A surface that mixes arginines, acidic side chains and an exposed aromatic ring poses a chemical problem: a partner must cover the nonpolar parts while compensating every charged group it takes away from water. Here that surface belongs to an HTH merR-type domain-containing protein from Actinomycetes, and the partner is a 63-residue minibinder. All structures and binding effects that follow are computed, not measured.

Target sequence: MTTYRISQLAERSGVPATTLRFYEDAGLLPADRTPSGYRVYGEDAVERLAFISSAKLLGLALEEIRELLDVREEGVCASVRARMLPLAADRIAETDGRIAELRAFSAWCRRIGSGSFAAGHRTARKPCP

Starting binder: PLTVEVYGEVSPKFARNAGEDAVRENPEVVRVVSVREGDIIETTFYDADGRILETEILDEANA

The two are predicted to dock like this:
Amino acid sequence: MTTYRISQLAERSGVPATTLRFYEDAGLLPADRTPSGYRVYGEDAVERLAFISSAKLLGLALEEIRELLDVREEGVCASVRARMLPLAADRIAETDGRIAELRAFSAWCRRIGSGSFAAGHRTARKPCP
Amino acid sequence: PLTVEVYGEVSPKFARNAGEDAVRENPEVVRVVSVREGDIIETTFYDADGRILETEILDEANA
């Protein structure tokens, strides 16, 4: 099994060691110790950090991320998974809403880029909807 | 033994963990000081002569 010390995990994940220590203190990243006292992490820590990074991009607060990580670790059991499905559905709906907003904005930007610049002797501006 | 000082609202555990990690990489580290200013925590590592060996910045707003 591959294990990492904190500096190796930071290098592997792209997350600074000071941030990794903050995550441990905040309950997002548990660490084990070697018999000699070194903090060690496995591949599950790498996967957890990737999840945290993705959730941050979606605009989730760290508290929300911590709650989702708790569900994810417990989600091996089908009955626990079924209990968490409504919470996951709410987050999916939130995420889909943000995607729709970004797509609408992108479409608006494309329309401005293709606007009526050819009408230089009359107004090229169109009323906003 | 490692001396740990915190100023502002900083978890002593956070600062101690930082100092313990630093000592393992550099035995010259004898003191760690974490200072909070708003969302920023600055952690500084000192040798026995009081010289700064390293400084780390945590921006909690972007963590």

The binder's first helix lies against target Arg21, Phe22 and Arg39, while its fourth strand and terminal loop reach target Thr18, Phe22 and Lys56. Each trial makes substitutions in the reference, the best binder so far.

## Trial 1: Strand and loop

What does I57T/E60I do at the binder's far end?

Prediction: Binding is stronger, and this becomes the reference. Ile60 rests on target Phe22 as Glu60 did, plausibly offering the ring a better, nonpolar neighbor. Position 57 only grazes target Thr18 either way, though the two effects are not separated.

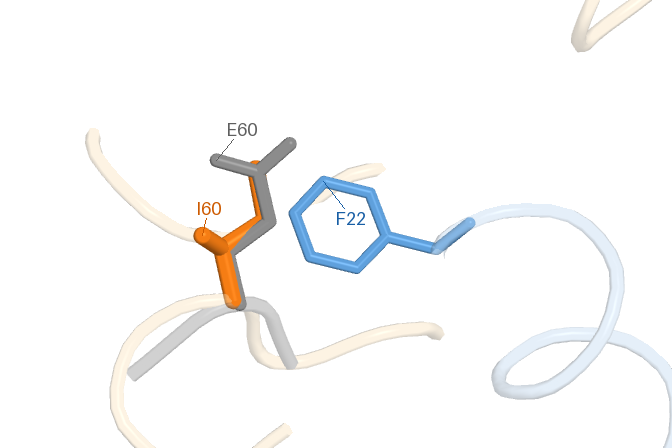
E60I beside target Phe22, with the old side chain gray, the new one orange and target residues blue. In every panel, a dashed line is a polar contact in that particular model; only those that persist from model to model count as bonds in the text.

## Trial 2: Helix charges

How does D21E/R24Q fare on the helix?

Prediction: It is strongly unfavorable. Binder Asp21 pairs with target Arg21 and Arg39, but the longer glutamate keeps only the Arg39 salt bridge. That loss may outweigh any relief from removing binder Arg24's positive charge near target Arg33.

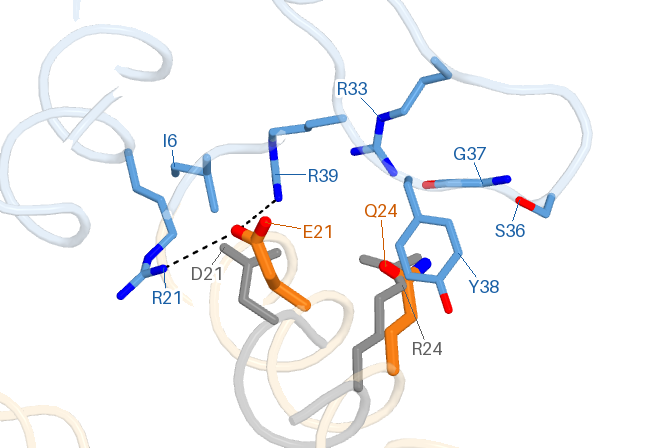
D21E/R24Q near target Arg21, Arg33, Tyr38 and Arg39.

## Trial 3: Start of the helix

What follows from P12E/K13Y?

Prediction: The pair stabilizes the complex and is carried forward. Binder Lys13 hardly reached target Glu24 and Asp25; tyrosine lies against both and hydrogen-bonds to Glu24. Binder Phe14 also gains contact with Asp25. Position 12 has no lasting contact, which suggests, without proving, that tyrosine is responsible.

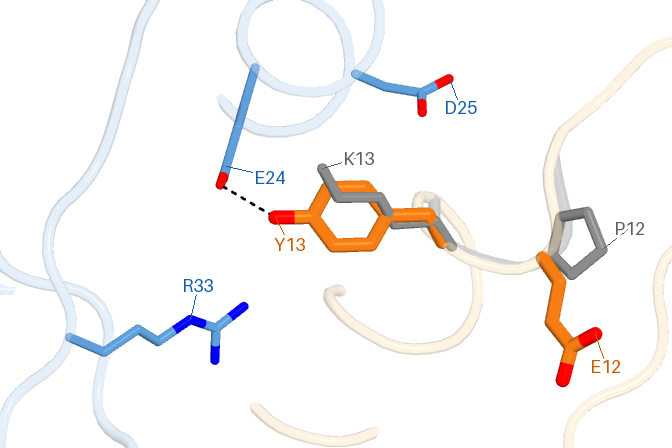
P12E/K13Y near target Glu24, Asp25 and Arg33.

## Trial 4: Charge reversal

What happens with R24E alone?

Prediction: The effect is positive, giving a new reference. The binder gives up a hydrogen bond to the target's Gly37 backbone but keeps touching Tyr38, and trades a like charge near target Arg33 for a salt bridge with Arg5. An acid appears to suit this basic patch.

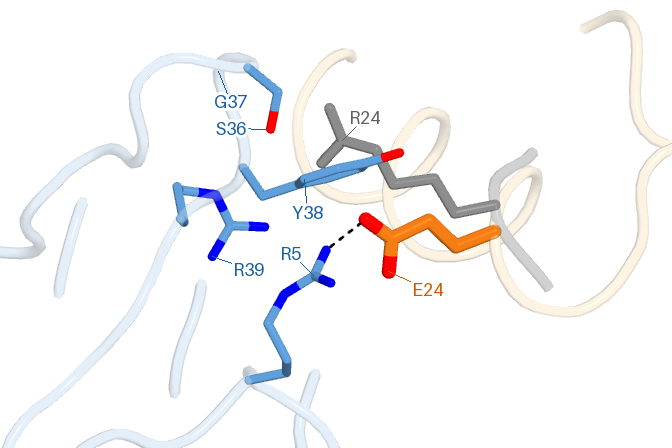
R24E near target Arg5, Gly37 and Tyr38.

## Trial 5: Two aromatics

Where does Y13F/A63Y lead?

Prediction: Binding is much weaker. Lacking a hydroxyl, binder Phe13 cannot hydrogen-bond to target Glu24. The terminal tyrosine adds contacts with target Tyr23, Leu62 and Ile65, but binder Leu58 leaves target Thr19. More contact need not mean a better fit.

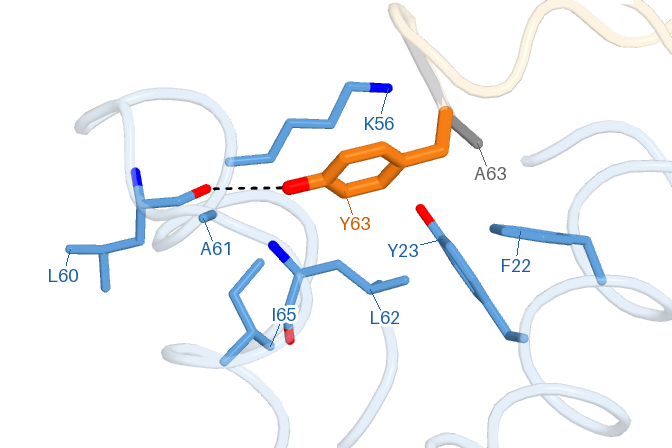
A63Y among target Phe22, Tyr23, Lys56, Leu62 and Ile65.

## Trial 6: Nonpolar side chains

How does the interface respond to A18V/N62L?

Prediction: The design badly underperforms in silico. In the reference, binder Ala18 sits against target Arg21, and the backbone of binder Asn62 hydrogen-bonds to target Lys56. Valine might crowd the arginine, but the variant cannot be placed reliably, so the cause stays open.

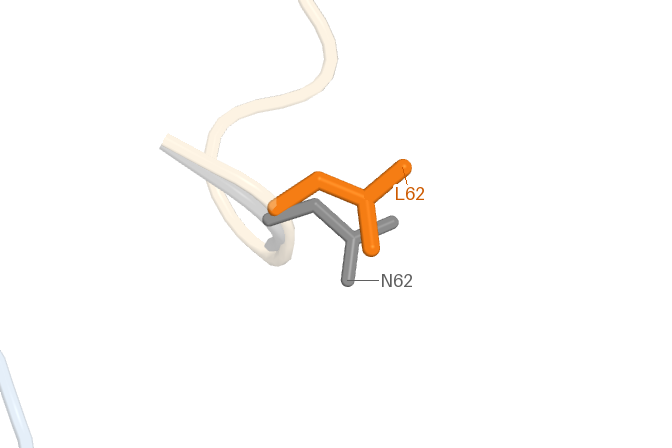
The binder's N62L substitution in close-up.

## Trial 7: Polar helix face

What is the effect of Y13Q/N17R?

Prediction: Binding is about unchanged, and the reference stays. Glutamine loses the tyrosine's hold on target Glu24. Binder Arg17 forms salt bridges with target Glu24 and Asp25, but approaches target Arg39 and Arg33, the latter formerly Asn17's hydrogen-bond partner. Gains and losses may cancel.

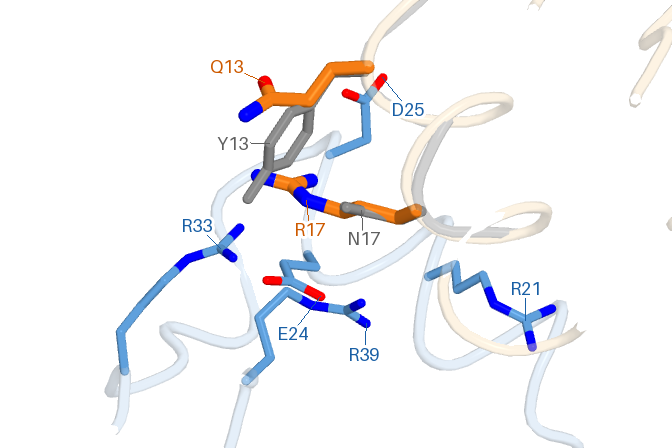
Y13Q/N17R near target Glu24, Asp25, Arg33 and Arg39.

## Trial 8: Two aspartates

And with Y13D/N17D at the same positions?

Prediction: The complex is greatly destabilized. Binder Asp17 gains a salt bridge with target Arg39, but Asp13 makes no stable contact and binder Phe14 leaves target Asp25. The target's Glu24 and Asp25 probably repel the added acids.

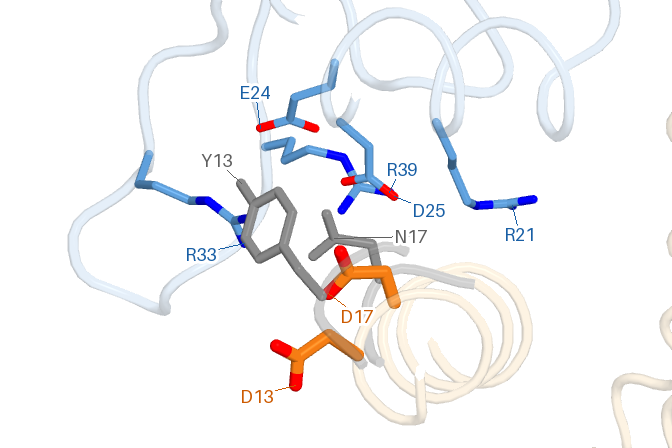
Y13D/N17D near target Glu24, Asp25 and Arg39.

## Trial 9: Middle of the interface

What does F14S/D21Q bring?

Prediction: The effect is strongly negative. Binder Phe14 spans target Arg21, Phe22 and Asp25, whereas serine just brushes Asp25. Neutral Gln21 replaces two salt bridges with a hydrogen bond to target Arg21. Either loss could be costly.

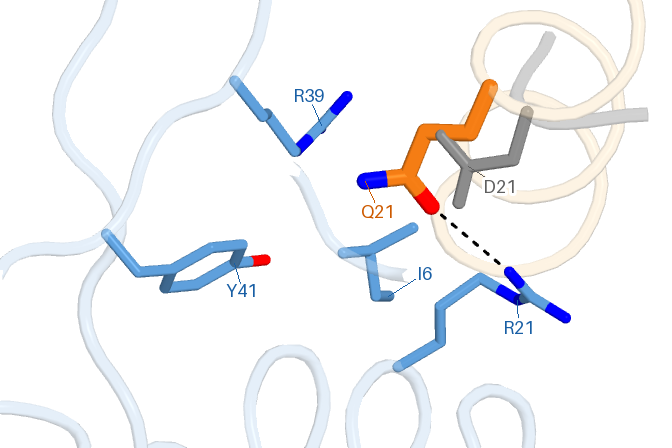
D21Q near target Ile6, Arg21 and Arg39.

## Trial 10: Helix and strand

How does N17R/L58V compare?

Prediction: Binding is far weaker. Binder Arg17 pairs with target Glu24 but sits near target Arg21 and Arg39, and binder Asp21 loses its bridge to Arg39. Valine keeps only target Thr19 of the leucine's three partners, abandoning Thr18 and Phe22. Since Arg17 was tolerated in trial 7, suspicion falls partly on the shorter side chain.

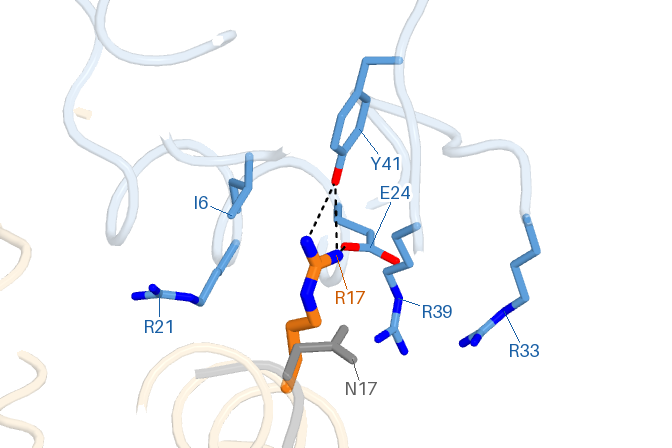
N17R near target Arg21, Glu24, Arg39 and Tyr41.

## Trial 11: One turn apart

What comes of N17T/D21E?

Prediction: The pair is highly unfavorable. Threonine loses the hydrogen bond to target Arg33. Binder Glu21 keeps both salt bridges this time but no longer lies snugly against target Arg21, so charge alone seems insufficient.

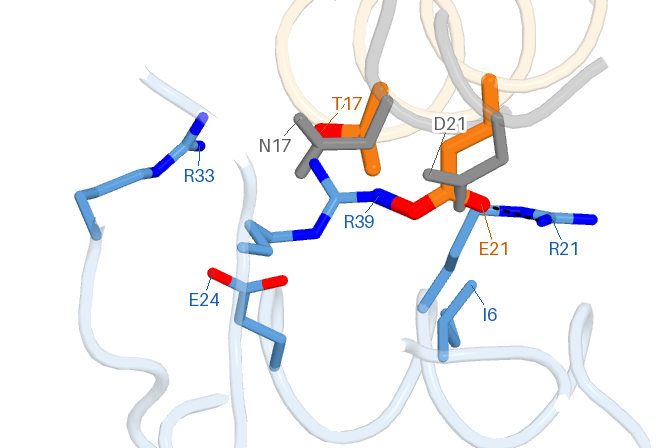
N17T/D21E near target Ile6, Arg21, Arg33 and Arg39.

## Trial 12: Interface edges

How does E24L/A63Y perform?

Prediction: It underperforms in silico. Leucine still touches target Tyr38 but cannot pair with Arg5. Binder Tyr63 again reaches target Tyr23 and Leu62, evidently without enough benefit to compensate.

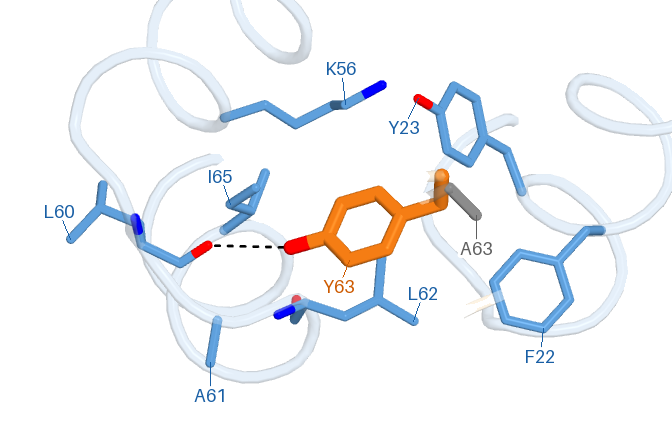
A63Y among target Phe22, Tyr23, Lys56 and Leu62.

## Trial 13: Adjacent rings

What does Y13D/F14W do?

Prediction: It destabilizes the complex. Binder Asp13 again finds no steady partner. Tryptophan covers target Arg21 and Phe22 but misses Asp25, which also loses its hydrogen bond to binder Ser11. The acidic patch seems poorly engaged.

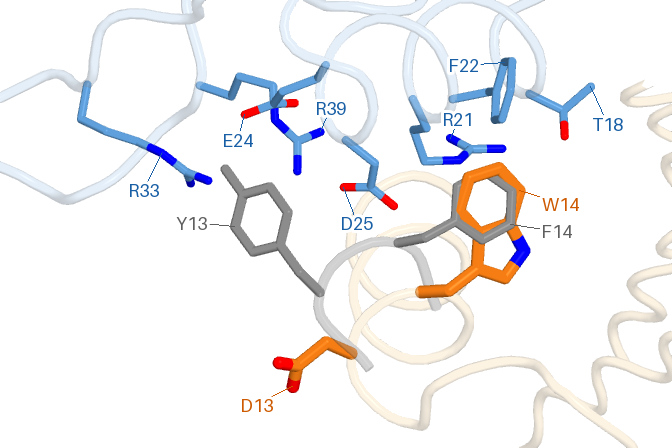
Y13D/F14W near target Arg21, Phe22, Glu24 and Asp25.

## Trial 14: Acid to amide

What does D21N change on its own?

Prediction: Binding is weaker. Asparagine is nearly aspartate's size and hydrogen-bonds to target Arg21, but the salt bridges to Arg21 and Arg39 are gone. Neighboring binder residues gain hydrogen bonds without making up the difference, which points to the charge itself.

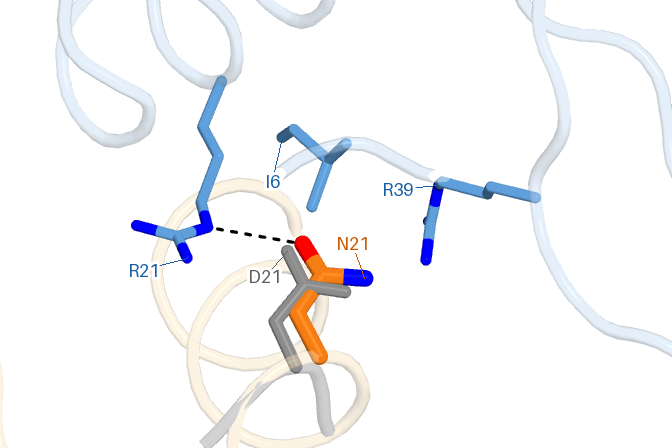
D21N near target Ile6, Arg21 and Arg39.

## Trial 15: Amide to acid

And the reverse exchange, N17D?

Prediction: The effect is negative. Binder Asp17 pairs with target Arg39, but loses the hydrogen bond to Arg33 and lies near the like-charged target Asp25. Binder Ser11 and Tyr13 lose their hydrogen bonds to the acidic patch too. The new salt bridge apparently costs more than it returns.

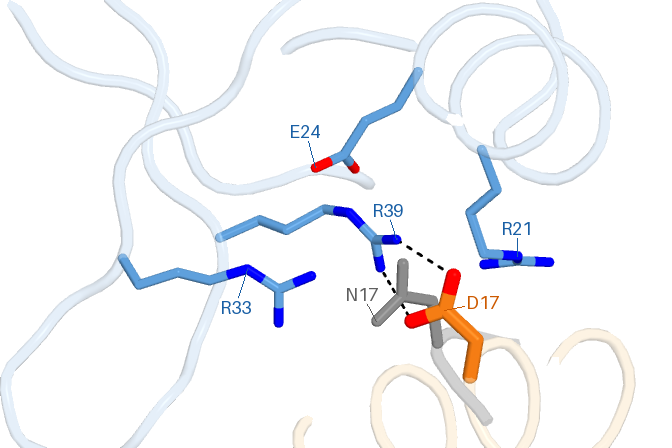
N17D near target Arg21, Glu24, Arg33 and Arg39.

## Trial 16: Hydrophobic shapes

What results from F14W/L58I?

Prediction: The complex is severely destabilized. Both new side chains keep their predecessors' partners, including target Phe22, although binder Tyr13 slips off target Asp25. These contacts do not explain so large a drop; a subtler mismatch in shape is possible.

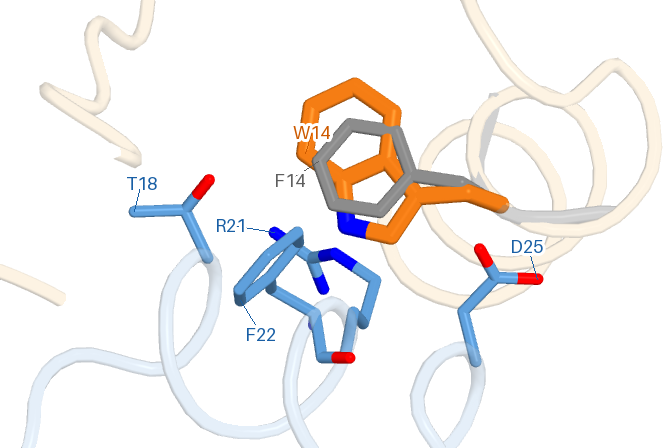
F14W near target Thr18, Arg21, Phe22 and Asp25.

## Trial 17: Smaller side chains

What happens with Y13N/F14V?

Prediction: The pair is unfavorable. Binder Asn13 loses target Glu24 and only skims Asp25. Valine still meets target Arg21 and Asp25 but falls short of Phe22, probably leaving that ring less well covered.

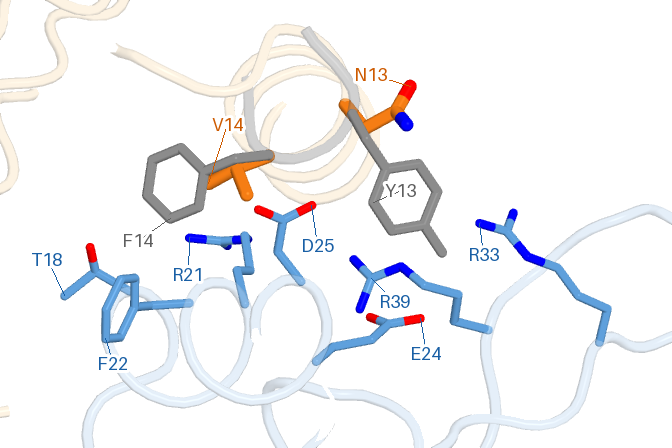
Y13N/F14V near target Arg21, Phe22, Glu24 and Asp25.

## The design and its lessons

The best design is the reference from trial 4, carrying P12E/K13Y/R24E/I57T/E60I. Its predicted binding is much stronger than the starting binder's, and its interface is modelled with confidence.

Final binder: PLTVEVYGEVSEYFARNAGEDAVEENPEVVRVVSVREGDIIETTFYDADGRILETETLDIANA

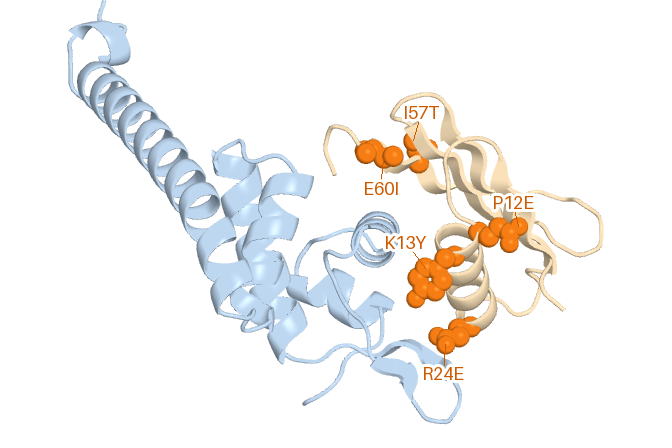
The whole final complex, with the target pale blue, the binder pale orange and the side chains that differ from the start as orange spheres.

The predictions favor acids placed precisely against the target's arginines: binder Asp21 with Arg21 and Arg39, and binder Glu24 with Arg5. Single substitutions support both. Between the target's basic and acidic patches, they favor neutral Asn17 on the binder, with Tyr13 lying over target Glu24 and Asp25, although Gln13 with Arg17 does about as well.

Around target Phe22, they favor nonpolar cover from binder Phe14, Leu58 and Ile60, with small alanines kept at 18 and 63. This evidence comes from paired substitutions, so individual contributions are less certain.

The predictions argue against aspartate at binder positions 13 or 17, neutralizing or lengthening Asp21, losing the acid at 24, and reshaping Phe14 or Leu58. An extra contact or salt bridge is expected to help only when it also suits the surrounding charges and packing.